The target is the 50S ribosome-binding protein YggL from Butyricimonas.

Target sequence: MRKRLRKKLHKGEFQELGFSFEAVIKENVDDNGFDAWMNELGKLLNQMGLNMIGSVYSGVCGGTITRQQGRVTLKEWELLSAWLREHAQIFDQVTVGKLEDLWRDD

Starting minibinder sequence: MFLRIDILKDDDGIYQLFVEDDDGRGVSFVSDSLDDVLEFLREVLEDIQKGKELPNYYNFEFASKQPPHVFSVQPGVNLDLLMKKIKKALKQ

Co-folded model of the target and the binder:
């Protein structure tokens, strides 16, 4: 596969590894409580040089954590997984996914 | 800084988009084509990544009873990945 096509398809050296999480927001948590949590996560991600695509729909928060170009490392995943579990007071449930190819279709 | 992206498909099949920053600036877009909405969103986000500010926007309210999908992203987000995630969310 040619380099230009590998870059377009995110294969080989252009593979982007990251992970996702899902969390059920507790019914008693208001927008201020969620925003405070999100801001703390955002500060950590900025310090690590990582980005997030966060989403909320019907009381379920999701996030996909990535490097802008490149890979999330296993050690970064371990650190963020621990952080997410330690800072889960606003959630009824937190599920953290494994490192995966972000461009793989399921 | 996070950007907030609210998007929905209303009962008539019309896509409604609102993009907002932390300073109350924003833009909206409406189309019957998801591709047109996502192209508009990409152009807005590319301009922001180049340092352009969103215009002042005083009030916005979706013309729909459907709850929007809300995305929060940093300005440096991978746009192709974001578009993939939005498409997946709206298919459900």

All structures and binding changes described here are computed predictions, not experimental observations.

The first variant, K88Y, replaces a lysine in the binder's second helix that only grazes target D106. Carrying it, the binder is predicted to attach with about equal firmness. The tyrosine finds no stable partner, which suggests that this position contributes little, and the starting design remains the current lead.

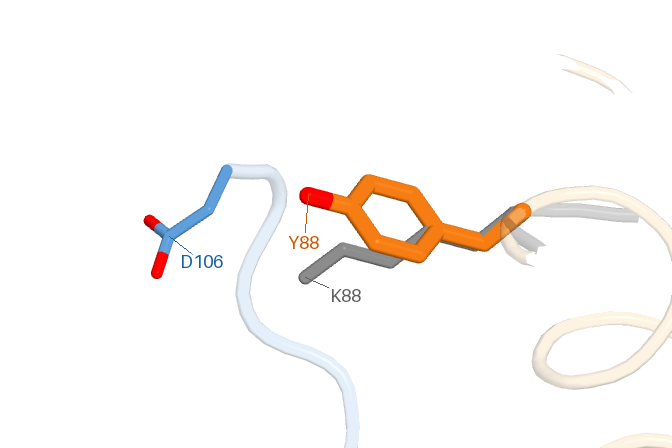
K88Y beside target D106, with the old side chain in gray, the new one in orange and the target residue in blue. Only one of the repeated predictions is pictured each time, with dashes for its possible hydrogen bonds; a bond that most other predictions lack is treated as absent in the text.

In S72T/N78D/K85W, the original S72 pairs its backbone with target G54, N78 lightly brushes target E16, Q68 and W103, and K85 rests against and hydrogen-bonds to target T64. The resulting design is a looser predicted binder than the current lead. No reliable bound arrangement emerges. Losing the lysine's hydrogen bond is a plausible cost, but the three effects cannot be separated.

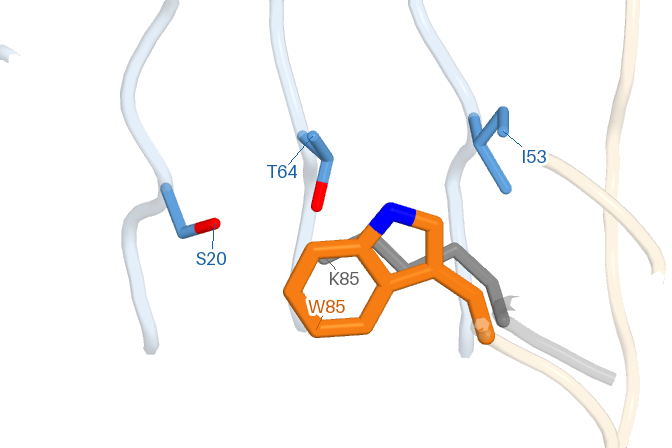
K85W with target S20, I53 and T64.

F71S/G76E/K84T alters a phenylalanine lying against target S55, a glycine just reaching target N51 and Q68, and a lysine that hydrogen-bonds to the target backbone at L102, W103 and R104 and forms a salt bridge with D105. With these replacements present, the modelled hold loosens greatly. The binder cannot be placed with confidence, perhaps because aromatic packing, loop flexibility and a positive charge are given up together.

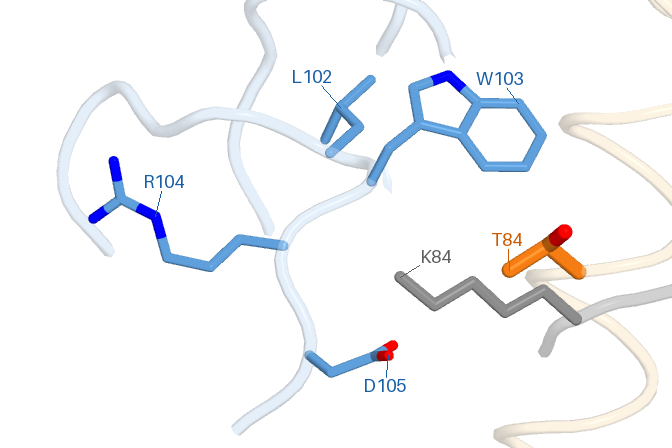
K84T, overlaid on the earlier design's pose, with target L102, W103, R104 and D105.

H69V exchanges a histidine in the binder's fourth strand that leans on target Y57. The predicted outcome is a loss of binding. The bound geometry becomes uncertain, but this single replacement implicates the histidine, whose ring probably meets the tyrosine in a way that a short, branched valine cannot.

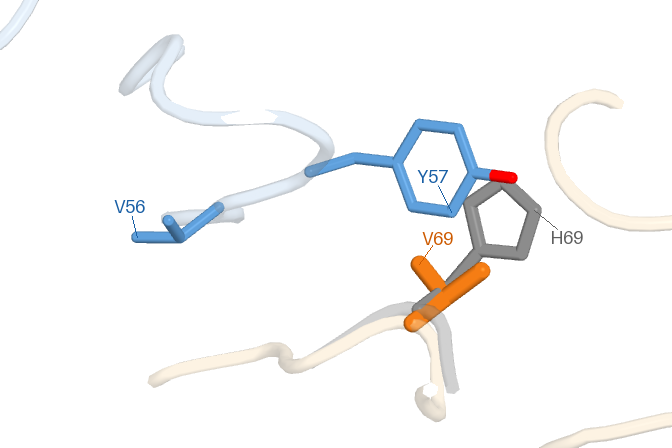
H69V with target V56 and Y57.

Q74L replaces a binder loop glutamine that hydrogen-bonds to target N46, N51 and the backbone of M52. Under this variant, interaction with the target is predicted to be favoured, and it becomes the current lead. The leucine settles against target L45, and binder M1 meets target G42, while binder P67 leaves target Y57 and K84 loses its bond to target R104. In this setting, the new nonpolar packing appears to outweigh the lost hydrogen bonds.

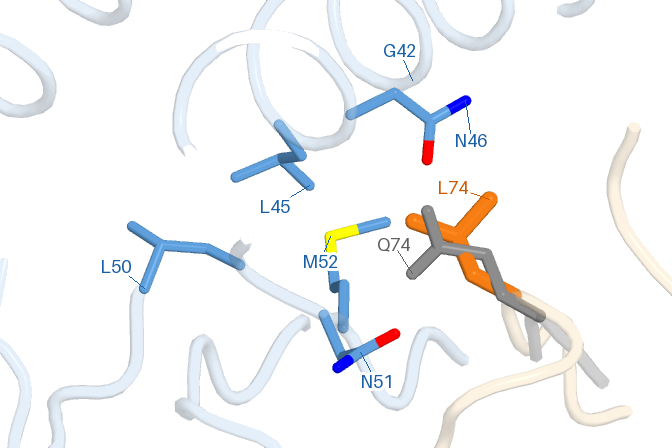
Q74L with target L45, N46, N51 and M52.

K84R changes the binder lysine that now lies against target W103 and bonds to its backbone. The prediction is that this does little to binding, and it is not retained. Arginine bonds instead to the target backbone at L102 and R104, apparently an even trade.

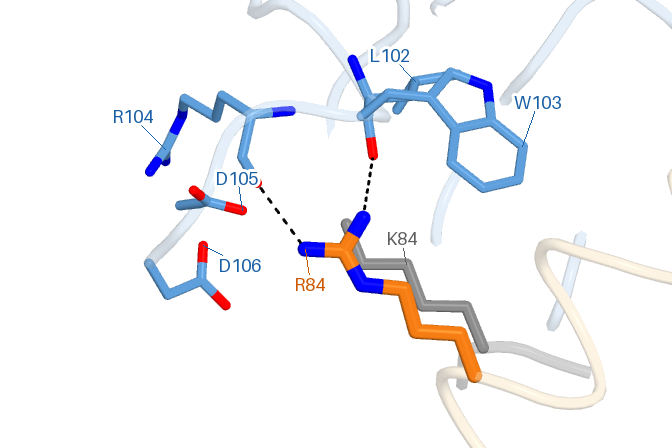
K84R with the target loop from L102 to D106.

D80M/L82Y/K84E alters the binder's second helix, where D80 and K84 contact target W103 and L82 contacts target I53. Carrying these replacements, the binder is expected to attach far less firmly. There is no dependable model of the complex. Glutamate may be repelled by target D105 and D106, and tyrosine may crowd I53, but neither effect is isolated.

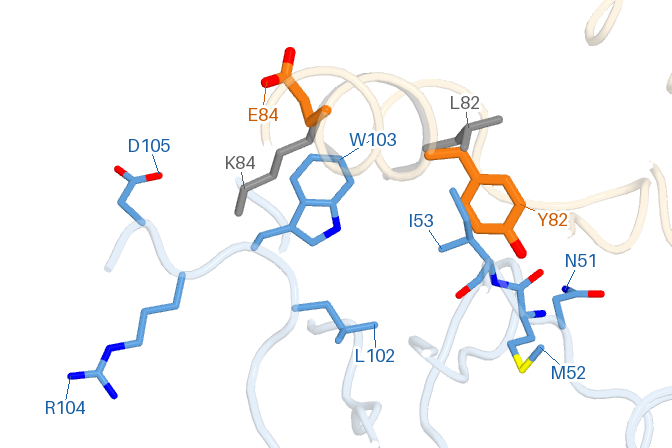
L82Y and K84E with target I53, W103 and D105.

S72F enlarges the binder serine whose backbone pairs with target G54. The resulting design is predicted to bind about as tightly as the current lead, which stays in place. The backbone bond persists and the ring reaches target F34, M38 and G54, so the contacts do not explain the lack of gain.

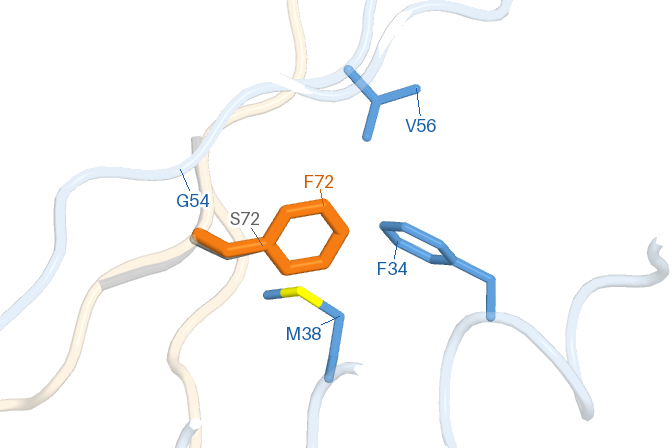
S72F with target F34, M38, G54 and V56.

V70M/L74E/K85Q replaces a valine that skims target G54 to V56, the leucine against target L45, and a lysine that contacts target I53 and hydrogen-bonds to T64. With all three present, the computed hold loosens. Methionine packs and pairs with target V56, and glutamate bonds to target N51, but glutamine scarcely reaches I53 or T64. Binder M1 and F2 also leave the target helix bearing M38 and G42. These losses seem to outweigh new contacts from binder P67 and N78.

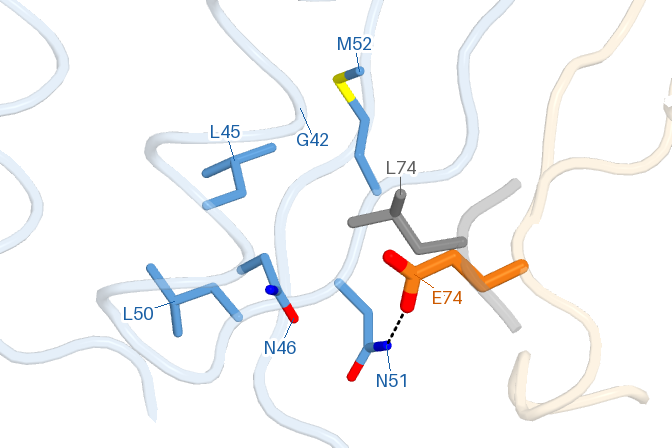
L74E with target L45, N46 and N51.

In V73T/L74E/L81M, the original V73 sits on target I53, L74 on target L45, and L81 among target I53, L102 and W103. The outcome is a large predicted loss of binding. No trustworthy pose results, although making two nonpolar contact residues polar would plausibly weaken packing on this hydrophobic surface.

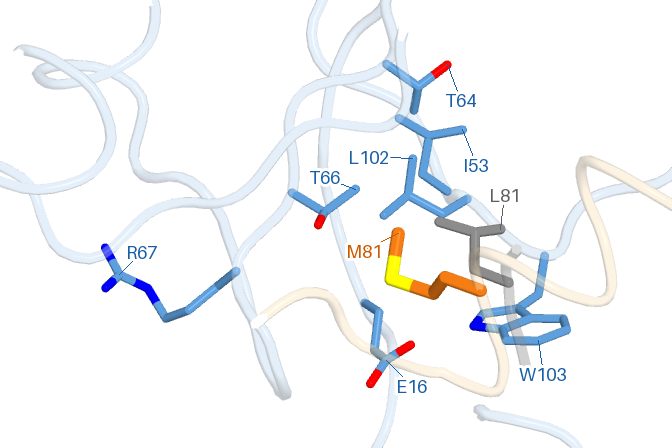
L81M, overlaid on the earlier design's pose, with target I53, L102 and W103.

F71S/D80V/K84N changes a phenylalanine now only lightly touching target I53 to S55, together with two binder helix residues on target W103. Under this variant, the modelled interaction is strongly disfavoured. The binder's placement is again unresolved. Both variants containing F71S fare very poorly, hinting that the ring matters beyond its direct contacts, perhaps by supporting its own strand, though both also alter K84.

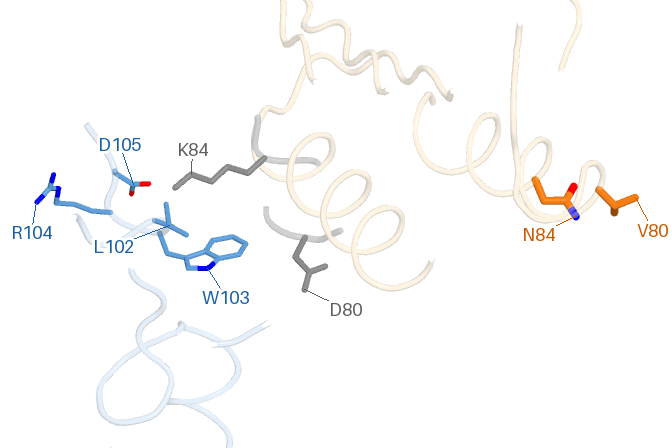
K84N and D80V, overlaid on the earlier design's pose, with target L102 to D105.

P67E/S72F/K84R replaces a loop proline with no stable target contact, the serine paired with target G54, and the lysine on target W103. The prediction is enhanced binding, and this variant, which retains Q74L, becomes the current lead. Binder E67 lies against target Y57 and S58, hydrogen-bonding to both the side chain and backbone of S58. Binder F72 covers target F34 and M38, while R84 bonds to the target backbone from L102 to R104, rests on W103 and forms a salt bridge with D105. Binder L74 leaves target L45. Because S72F and K84R were each neutral alone, the gain probably comes from P67E or from cooperation among the replacements.

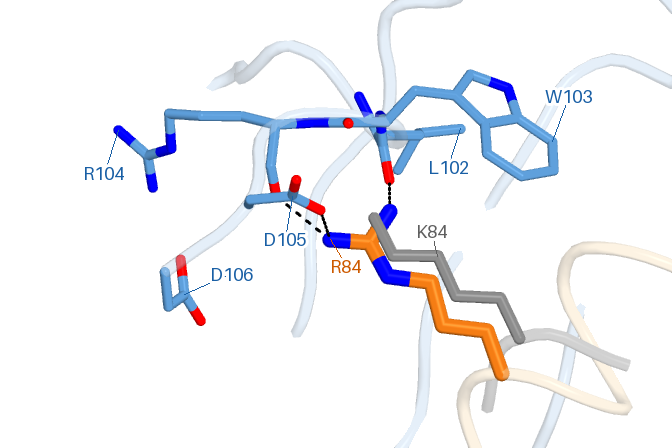
K84R with target L102, W103, R104 and D105.

Q49R/L74Q/N78D changes a glutamine in the binder's first helix that has no lasting target contact, the leucine now against target N51, and an asparagine on target W103. Carrying these, the binder is predicted to attach about as firmly, so the current lead stands. Q74 regains its bond to the backbone of target M52, and R49 remains unengaged. Binder D78 approaches the similarly charged target E16 without an evident net penalty.

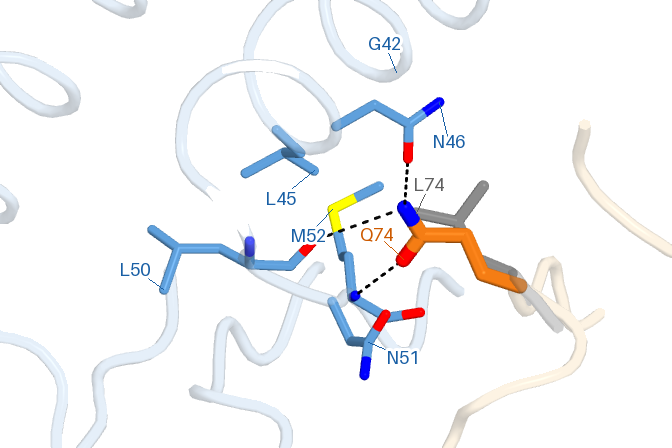
L74Q with target N46, N51 and M52.

L74Q alone restores the starting glutamine in place of the leucine on target N51. The resulting design is about as tight a predicted binder as the current lead and is not adopted. Glutamine keeps that contact and bonds to target N46 and the M52 backbone, while binder K85 slips off target I53. Leucine's earlier advantage therefore seems to depend on context, possibly on the L45 contact that it no longer makes.

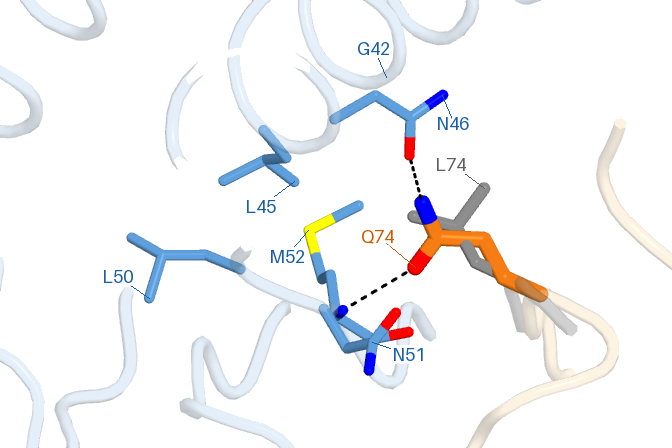
L74Q with target L45, N46, N51 and M52.

F2Y/P68T/R84E replaces a phenylalanine nestled against target M38, G42 and M52, a proline grazing target V56 and Y57, and the arginine engaging target L102 to D105. With these present, the computed hold loosens sharply. Tyrosine keeps only M38, threonine remains marginal, and glutamate hardly reaches W103. Binder E67 also loses its bonds to target S58 and its packing on Y57. Charge reversal beside an acidic loop is a likely contributor, as in the earlier E84 variant, though the added hydroxyl at position 2 may share responsibility.

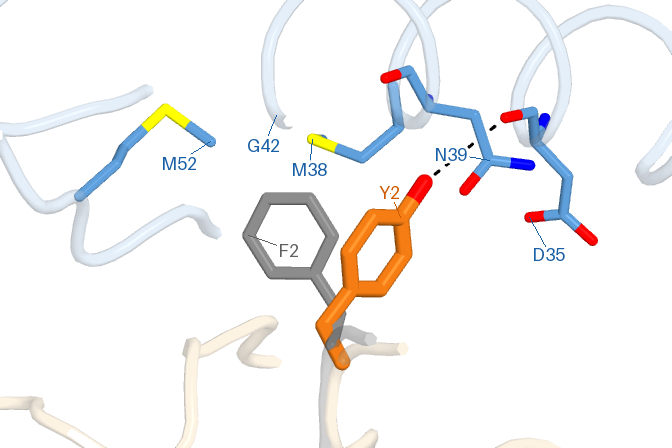
F2Y with target M38, G42 and M52.

In E67D/F71D/L81F, the original glutamate engages target Y57 and S58, the phenylalanine target S55, and the leucine target I53 and W103. The predicted outcome is a large loss of binding. The shorter D67 bonds to target Y57 rather than S58, and D71 makes only glancing contact. Binder F81 extends to target T64, T66 and L102, but its helix neighbours D80, R84 and K85 each give up some contact. Gains elsewhere, including a salt bridge from binder R4 to target D35, do not compensate. Loss of the F71 ring is again a suspect.

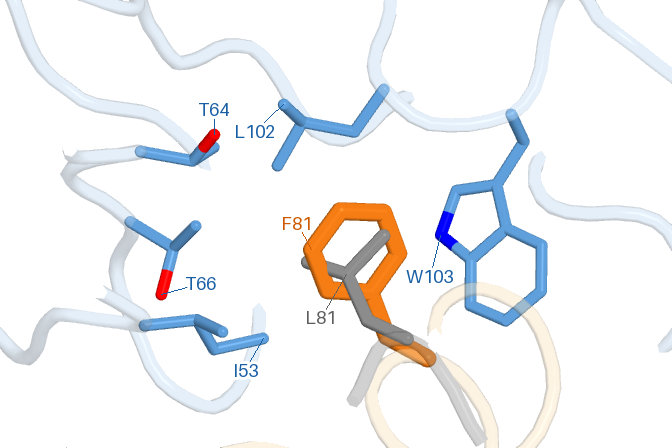
L81F with target I53, T64, T66, L102 and W103.

L74I/P75T/N78S alters a binder loop in which L74 rests on target N51, P75 just reaches it, and N78 contacts target W103. Under this variant, interaction is predicted to be disfavoured. Isoleucine meets target M38, G42 and M52, threonine bonds to target N51 and the L50 backbone, and serine largely lets go of W103. Meanwhile, binder F2 loses target G42 and M52, and V73 loses target I53, suggesting that the rearranged loop displaces useful packing.

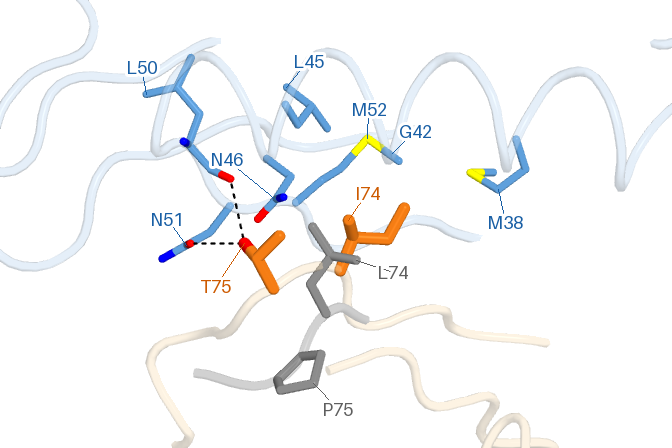
L74I and P75T with target M38, G42, N46, L50, N51 and M52.

M1T/F2I/F71L shrinks three binder side chains, with M1 lying on target G42, F2 on target M38, G42 and M52, and F71 on target S55. The prediction is reduced binding. Threonine makes no lasting contact, isoleucine retains only M38, and leucine merely skims the target strand. The smaller residues probably fill these sites less well, although their individual shares are unknown.

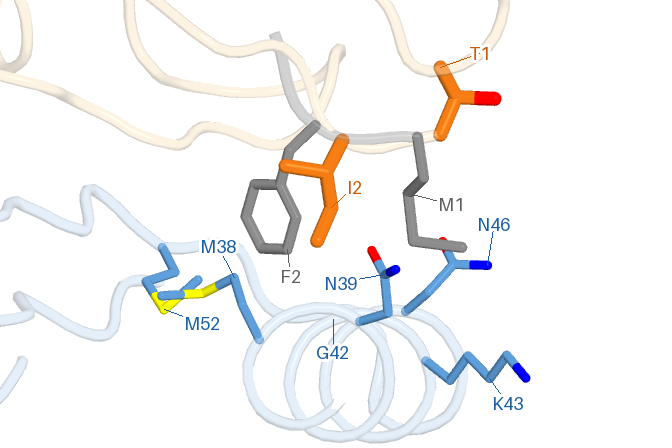
F2I and M1T with target M38, G42 and M52.

F72Y/L82I/R84S changes the ring on target F34 and M38, the leucine on target I53, and the arginine bound to target L102 to D105. Carrying these, the binder is expected to attach with about equal firmness, and the current lead is kept. Tyrosine preserves the ring's contacts and adds target V56, isoleucine stays on I53, and serine disengages. Binder L74 regains target L45 and pairs with the M52 backbone, while V77 and L81 leave target I53. The arginine thus appears dispensable here, perhaps because other contacts offset its loss.

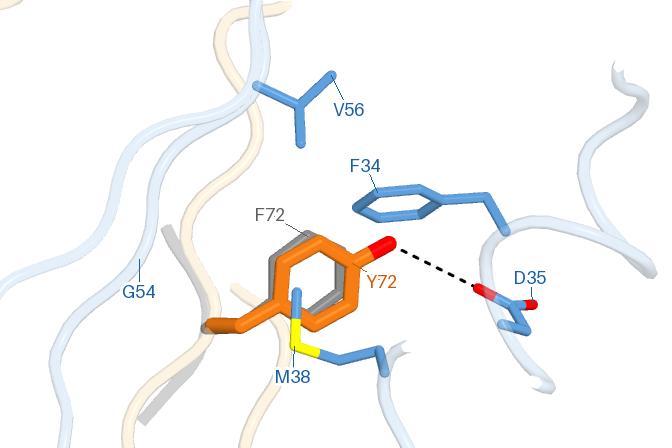
F72Y with target F34, M38, G54 and V56.

The best design overall is P67E/S72F/Q74L/K84R, which is predicted to bind far better than the starting design and has a confidently modelled interface.

Final sequence: MFLRIDILKDDDGIYQLFVEDDDGRGVSFVSDSLDDVLEFLREVLEDIQKGKELPNYYNFEFASKQEPHVFFVLPGVNLDLLMRKIKKALKQ

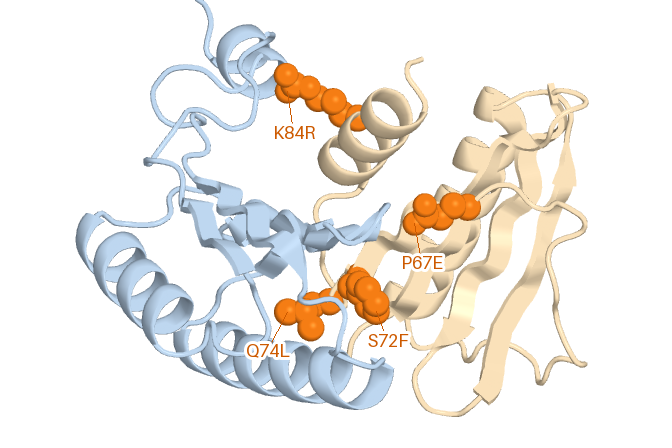
The final complex, with the target in pale blue, the binder in pale orange and the side chains that differ from the start as orange spheres.

The predictions favour a binder whose fourth strand pairs with the target backbone at G54 and V56 through positions 72 and 70. Along that strand, they prefer histidine to valine at 69, against target Y57, and apparently phenylalanine at 71, although that position was never changed alone. An aromatic residue at 72 fits over target F34 and M38 but brings no gain by itself. The best combination adds glutamate at 67, long enough to reach target S58, and keeps phenylalanine at 2 against target M38, G42 and M52. At 74, leucine and glutamine serve about equally in the final context.

The predictions also favour retaining nonpolar side chains at binder positions 73, 77, 81 and 82 around target I53, and lysine at 85 beside target T64. Arginine or lysine at 84 suits the target loop from L102 to D105, though serine is tolerated in one combination. On the evidence of combined replacements, the features to avoid are glutamate at 74 or 84, small polar or acidic residues at 71, and loop changes that displace binder F2 from the target.